The target is a barstar family protein from Bacteroidota, and the sequence used here may be one domain of it. The binder is a minibinder of 79 residues.

Target sequence: MVKKITLDLKNQTIEDFHKEIKQKLGFPDFYGANVNALIDCMSSMRFPEERMSNITLDKDEILIIECKGLSQSNIVVLNNFLISIEHVNQRELKRGNSPSIYLCIV

Starting binder: SEQEKLLKLLKDNFKSTMNSLKSIYKKQKDKEPPAKIKVKEQDKNEQRQPTSEEILKNLDKLEKIEDEAVEKLEKEIKQ

Structure prediction before any mutation:
């Protein structure tokens, strides 16, 4: 079972990126808009009791993040995004679970 | 099965996309001036400009995690 969102990262500032992903994944108003907050909120998708995302994933469910404009994106944003996905998936692996997030680049 | 078709599609698209990004940043790495060495904790904020080499490392890490997960899923589907 698969859920999917689409991000457009072309020419985004760091602030633009956090606003878009907060909107697309439904992070709470207190979202700190930093990499640690991003990792925590995305990791919470498999723990719906934490209520830090409107997207929830069952244990065997994955989220595909379809990204537009990555070749024209801010390199700082790209690096932070990649680091965040890697950390989320490593947390799942350490818990004995499958990774929760797959990147699809268009 | 439908899961197998989706898995193959994700696997193929992911590899193609990663190869394209790696090619872009490998060319950019060759043109970059000498990397500024991060020296202290002072440069650890999230607005620091990463090098192309850092991007390439992070792409490799993500690719490895996803490849391993795909292999595990393929084995589970066949059982």
């Amino acid at each position: 079972m698969v859920k999917k969102i689409t991000l457009d990262l072309k020419n985004q500032t760091i602030e633009d990126f956090h606003k878009e992903i907060k909107q697309k994944l439904g992070f709470p108003d207190f979202y700190g808009a930093n990499v640690n907050a991003l990792i925590d909120c995305m990791s919470s998708m498999r723990f719906p009791e934490e209520r830090m995302s409107n997207i929830t994933l069952d244990k065997d469910e994955i989220l595909i993040i379809e990204c537009k404009g990555l070749s024209q994106s801010n390199i700082v944003v790209l690096n932070n995004f990649l680091i965040s996905i890697e950390h989320v998936n490593q947390r799942e692996l350490k818990r004995g679970n499958s990774p929760s997030i797959y990147l699809c680049i268009v | 099965s439908e899961q197998e078709k989706l898995l193959k599609l994700l696997k193929d698209n992911f590899k193609s996309t990663m190869n394209s990004l790696k090619s872009i940043y490998k060319k950019q790495k060759d043109k970059e001036p000498p990397a500024k060495i991060k020296v202290k904790e002072q440069d650890k904020n999230e607005q620091r400009q990463p090098t192309s080499e850092e991007i390439l490392k992070n792409l490799d890490k993500l690719e490895k995690i996803e490849d391993e997960a795909v292999e595990k899923l393929e084995k589970e589907i066949k059982q």

The site spans helices and strands of the target. Its helical part includes the hydrophobic Ile75, Leu78 and Leu82 alongside the polar Asn79 and Glu86, and its strand part includes Ile64 and the run from Tyr102 to Ile105. The binder meets this surface with its first and third helices and the loop preceding the third.

All structures and outcomes described here are a structural model's predictions, plausible but untested by experiment. Each candidate makes one edit to the best design so far and is compared with it.

## Candidate 1: Tyr25 to Glu

Changing Tyr25 to Glu in the binder's first helix is predicted to make binding much worse. The tyrosine lies against the target's Ile75 and Leu78, whereas the glutamate variant cannot be placed on the target with confidence. Trading an aromatic ring for a carboxylate probably removes hydrophobic packing and puts a charge where it is poorly solvated. Tyr25 stays.

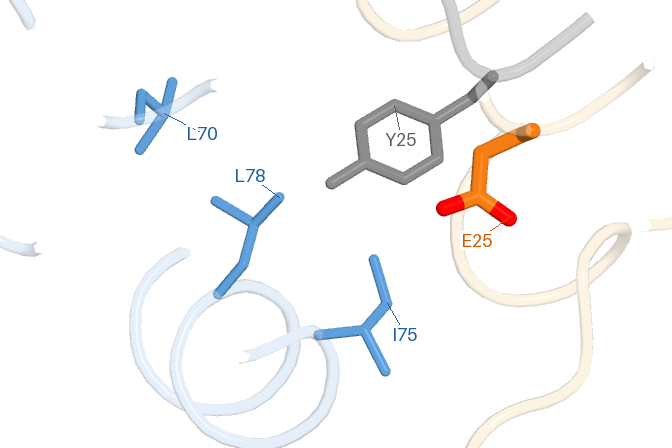
Tyr25 to Glu beside the target's Leu70, Ile75 and Leu78, with the old side chain in gray, the new one in orange and target residues in blue. Only one of the repeated predictions is pictured each time, with dashes for its possible hydrogen bonds; the text counts only contacts that most of the models share.

## Candidate 2: Gln47 to Thr

With Gln47 to Thr, in the binder's loop, predicted affinity is higher. Both side chains touch the target's Ile14. Elsewhere, the binder's Leu62 loses its packing on the target's Leu103, and the binder's Glu66 loses a hydrogen bond to that residue's backbone. These contacts do not explain the gain, although a short, branched threonine might steady the loop. This becomes the best design so far.

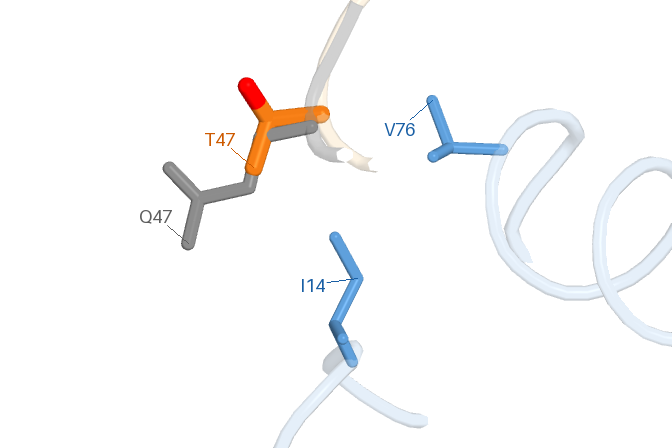
Gln47 to Thr with the target's Ile14 and Val76.

## Candidate 3: Pro50 to Met

The candidate carrying Pro50 to Met, further along the same loop, is predicted to bind much worse. Proline nestles against the target's Ile75, Val76 and Asn79; with methionine, no reliable binding arrangement emerges. Methionine is also hydrophobic, so the likely loss is proline's compact shape or its restraint of the backbone just ahead of the third helix. Pro50 is kept.

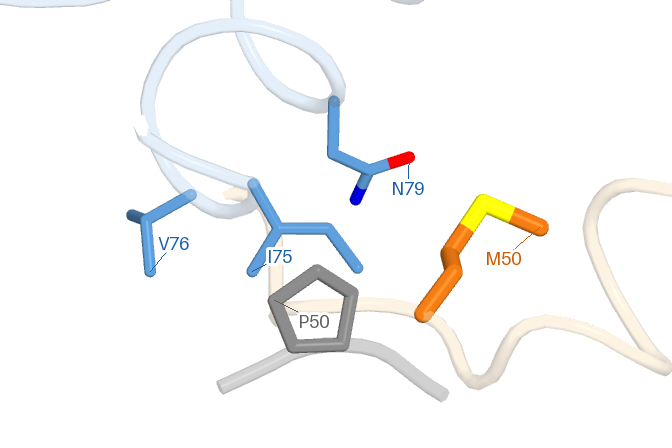
Pro50 to Met, with the variant laid onto the earlier design's pose beside the target's Ile75, Val76 and Asn79.

## Candidate 4: Leu9 to Ala

Shortening Leu9 to Ala in the binder's first helix is expected to hurt. Leucine reaches the target's Ile64, while alanine makes no lasting contact. The binder's Leu10 takes up packing on Ile64, and its Asn13 gains a hydrogen bond to the backbone of the target's Ile105, but these apparently do not replace the lost hydrophobic bulk. The edit is dropped.

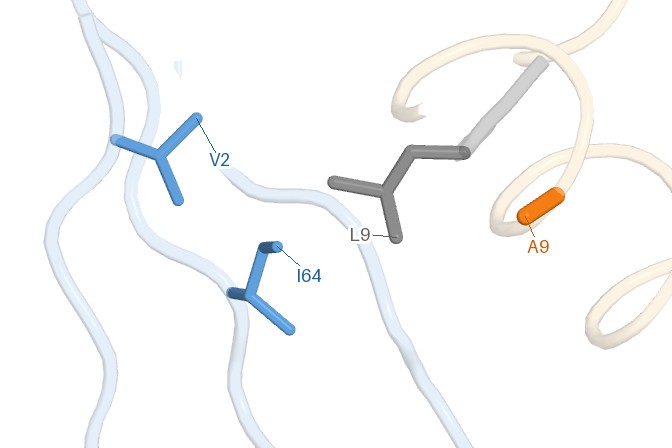
Leu9 to Ala with the target's Val2 and Ile64.

## Candidate 5: Arg48 to Ala

Predicted affinity is lower when the binder's loop takes Arg48 to Ala. Either residue only grazes the target's Val76, and the variant even gains a hydrogen bond from the binder's Glu54 to the target's Asn79. The contacts leave the decline unexplained; arginine may contribute through loop shape or longer-range electrostatics. Arg48 remains.

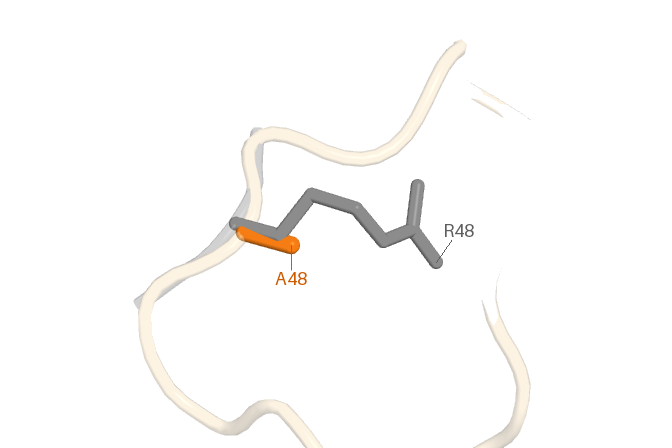
Arg48 to Ala, with no target residue near enough to be drawn.

## Candidate 6: Leu6 to Met

Leu6 to Met, near the start of the binder's first helix, gives a candidate that is predicted to bind worse. Leucine rests on the target's Ile62. Methionine meets the target's Val2 instead, and the binder's Leu10 comes onto the target's Ile64. A branched leucine may fit these strand residues better than a more flexible methionine does. Leucine is retained.

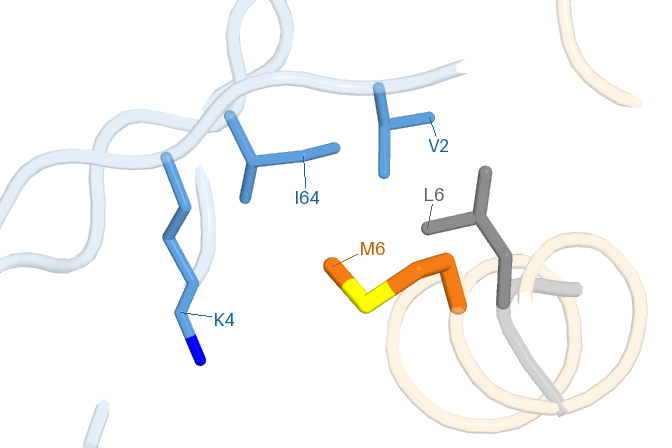
Leu6 to Met, with the old binder laid onto the new pose beside the target's Val2, Lys4 and Ile64.

## Candidate 7: Glu66 to Tyr

In the binder's third helix, Glu66 to Tyr is expected to help. At this stage the glutamate only packs against the target's Tyr102. Tyrosine keeps that contact and adds hydrogen bonds to the backbone of the target's Ile101 and Leu103. It plausibly suits this strand because its ring offers a broad packing surface while its hydroxyl can both donate and accept hydrogen bonds. Tyr66 joins Thr47 in the best design so far.

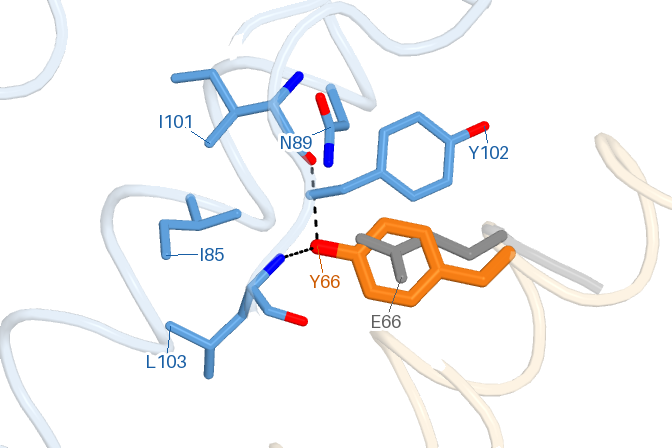
Glu66 to Tyr with target residues including Ile101, Tyr102 and Leu103.

## Candidate 8: Ile55 to Leu

Ile55 to Leu, early in the binder's third helix, leaves predicted affinity about the same. Both isomers sit against the target's Ile75, Leu78 and Asn79. The binder's Ile65 and Tyr66 gain packing on the target's Glu86 and Ile101, respectively. Meanwhile, its Asn58 and Leu62 lose the target's Leu82, and its Lys61 loses Glu86. These changes may roughly cancel, and Ile55 stays.

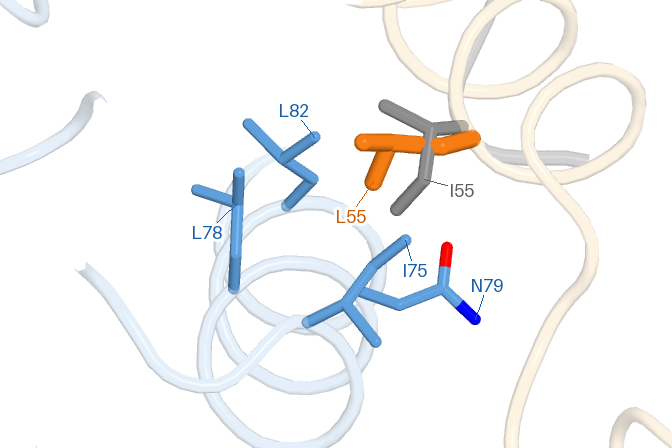
Ile55 to Leu with the target's Ile75, Leu78, Asn79 and Leu82.

## Candidate 9: Ala69 to Ile

Enlarging Ala69 to Ile, later in the binder's third helix, is expected to hurt badly. Alanine's methyl group sits against Pro99 in a target loop, and with isoleucine the complex has no dependable predicted structure. The helix probably passes too close to the target here to admit a bulky, branched side chain. Alanine is kept.

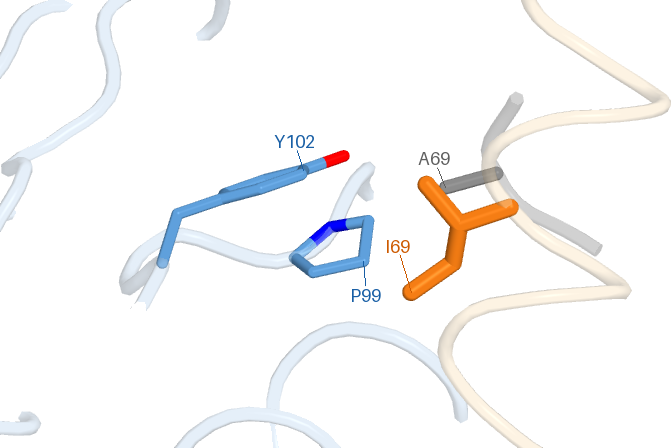
Ala69 to Ile with the target's Pro99 and Tyr102.

## Candidate 10: Ile65 to Leu

With Ile65 to Leu, also in the third helix, the binder is predicted to bind worse. Isoleucine packs among the target's Asn89, Gln90, Leu93 and Pro99. Leucine keeps Gln90 and Leu93 but exchanges Asn89 and Pro99 for Glu86. The binder's Tyr66 also loses its hydrogen bond to the target's Leu103 backbone, and its Leu9 leaves the target's Ile64. Moving the branch point seems enough to disturb the fit, so Ile65 remains.

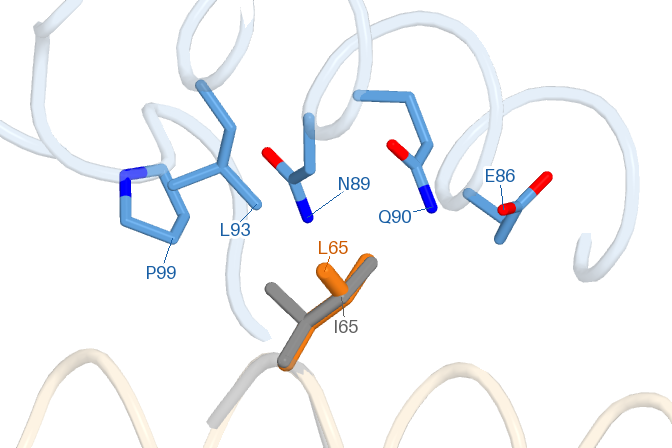
Ile65 to Leu with the target's Glu86, Asn89, Gln90, Leu93 and Pro99.

## Candidate 11: Glu46 to Ser

Glu46 to Ser, in the binder's loop, is predicted to make little difference to binding. Glutamate lies against the target's Asn34 and Val35 and hydrogen-bonds to the Val35 backbone, while its own backbone bonds to the target's Asn80. Serine merely brushes the target's Val76 and Asn80. However, the binder's Lys44 now packs on the target's Val35 and His87, which may compensate. The edit is not carried forward.

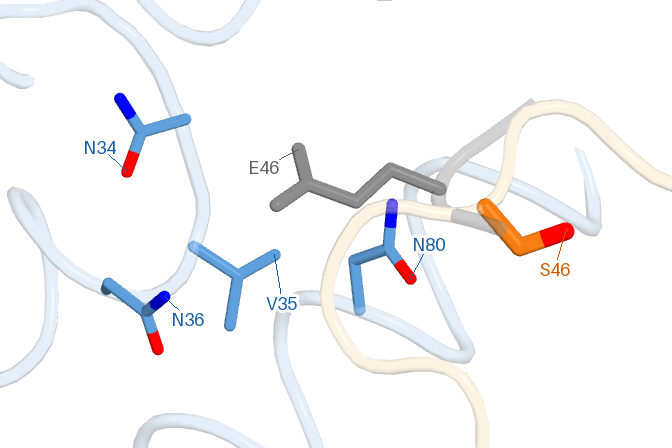
Glu46 to Ser with the target's Asn34, Val35, Asn36 and Asn80.

## Candidate 12: Lys61 to Met

Predicted affinity is much lower after Lys61 to Met in the binder's third helix. Both side chains lie against the target's Glu86, but only lysine offers a positive charge to that acidic neighbor, a likely reason for the loss. Other contacts disappear too: the binder's Thr47, Gln49 and Ile65 part from the target's Ile14, Ile75 and Asn89, respectively. Lys61 is retained.

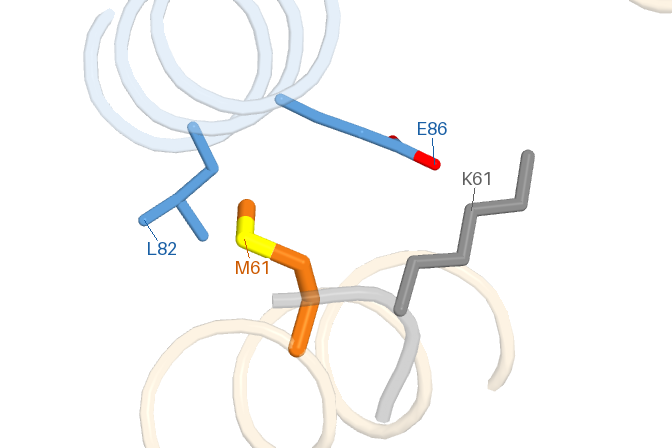
Lys61 to Met with the target's Leu82 and Glu86.

## Candidate 13: Phe14 to Val

The candidate with Phe14 to Val, in the binder's first helix, is predicted to bind better. Despite its size, phenylalanine has no consistent contact with the target, whereas valine packs against the target's Tyr102. The smaller hydrophobic side chain may fit a space that the ring cannot use. The best design so far now carries Val14, Thr47 and Tyr66.

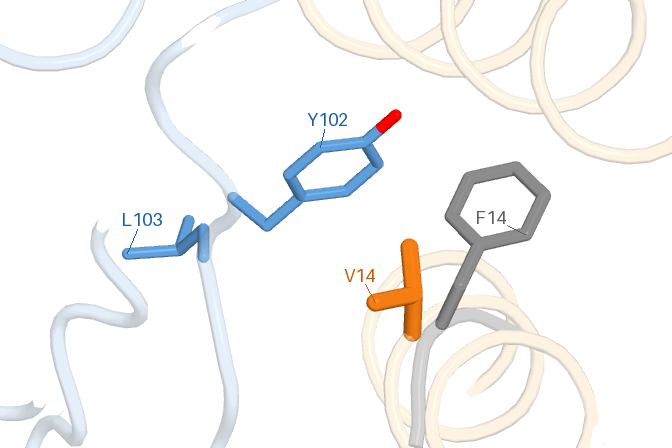
Phe14 to Val with the target's Tyr102 and Leu103.

## Candidate 14: Ile55 to Leu

Made in the binder that now has Val14, the third-helix edit Ile55 to Leu is expected to hurt. Either isomer again touches the target's Ile75, Leu78 and Asn79. As before, the binder's Ile65 gains the target's Glu86 and its Asn58 loses the target's Leu82, but this time Tyr66 gains nothing. The contacts do not clearly explain why a neutral edit turns unfavorable, and the effect seems to depend on the surrounding sequence. Ile55 stays.

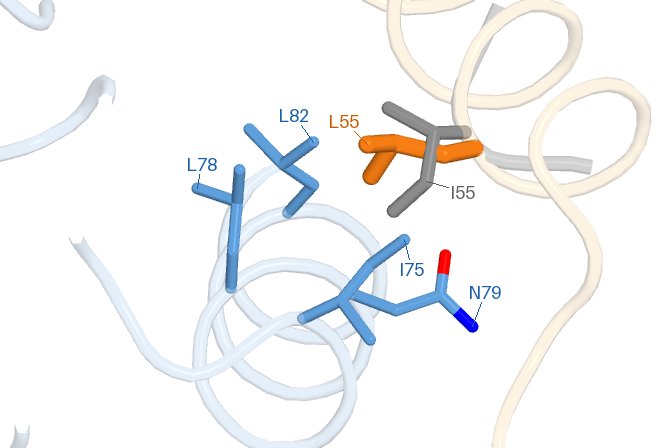
Ile55 to Leu with the target's Ile75, Leu78, Asn79 and Leu82.

## Candidate 15: Asn58 to Asp

Asn58 to Asp, in the binder's third helix, is predicted to make binding much worse. Asparagine hydrogen-bonds to the target's Asn79 and packs on its Leu82. Aspartate loses those contacts and brings a negative charge close to the target's Glu86. The binder also shifts, with its Leu6, Leu21 and Ile24 all changing partners. Since the two side chains are nearly the same shape, charge repulsion and the missing amide donor are the probable causes. Asn58 is kept.

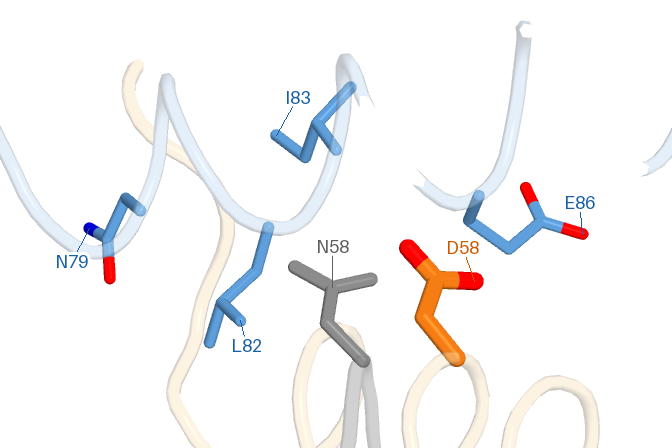
Asn58 to Asp with the target's Asn79, Leu82, Ile83 and Glu86.

## Candidate 16: Lys44 to Phe

Lys44 to Phe, in the binder's second helix, leaves predicted affinity essentially unchanged. Lysine has no persistent contact with the target, while phenylalanine settles against the target's Val35 and Ile83. The pairing is chemically reasonable, and the contacts do not show why it brings no gain. Lys44 remains.

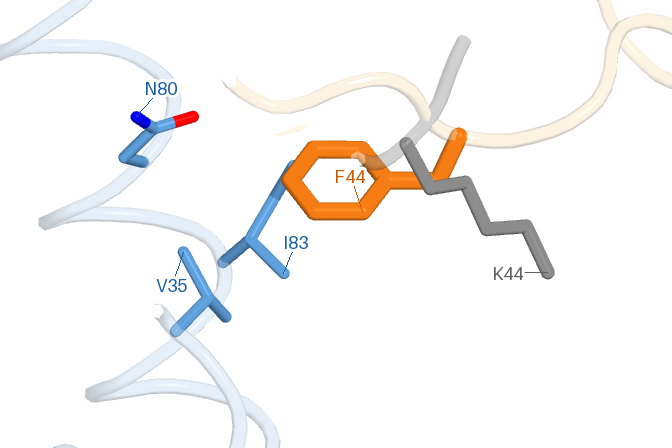
Lys44 to Phe with the target's Val35, Asn80 and Ile83.

## The resulting design

The best design overall is candidate 13, which combines Phe14 to Val, Gln47 to Thr and Glu66 to Tyr. It is predicted to bind much better than the starting binder, and its interface is modelled with confidence.

Final binder: SEQEKLLKLLKDNVKSTMNSLKSIYKKQKDKEPPAKIKVKEQDKNETRQPTSEEILKNLDKLEKIYDEAVEKLEKEIKQ

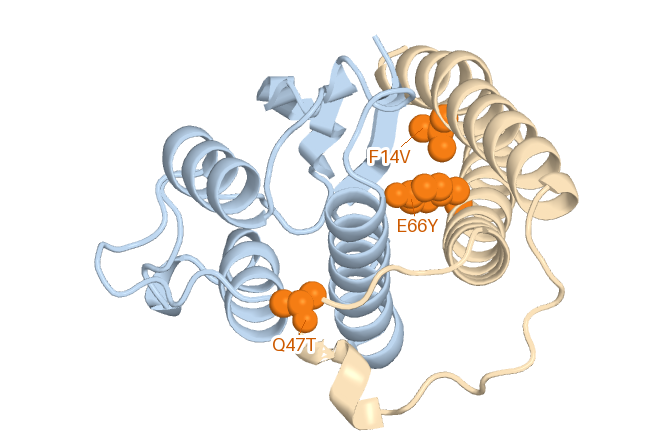
The whole final complex, with the target in pale blue, the binder in pale orange and side chains that differ from the start as orange spheres.

## What the target wants from a binder

Around the target's Ile75, the predictions favor hydrophobic cover from the binder's Tyr25, Pro50 and Ile55. Avoid glutamate at 25 and methionine at 50; leucine at 55 is at best neutral. Near the target's Asn79 and Glu86, they favor a neutral amide at binder position 58 and a positive charge at 61. Avoid adding an acid or removing that charge.

Along the target's strands, the favored binder residues are leucines at 6 and 9, a compact valine at 14, and a tyrosine at 66 that both packs on the target's Tyr102 and bonds to the adjoining backbone. Beside the target's Pro99, shape appears decisive: keep isoleucine at binder position 65 and a small residue at 69.

In the binder's loop, the predictions favor Thr47 and Arg48 for reasons the contacts do not reveal, while positions 44 and 46 tolerate the substitutions tried. Added contacts alone do not ensure higher predicted affinity, and even a swap between isomers can lower it.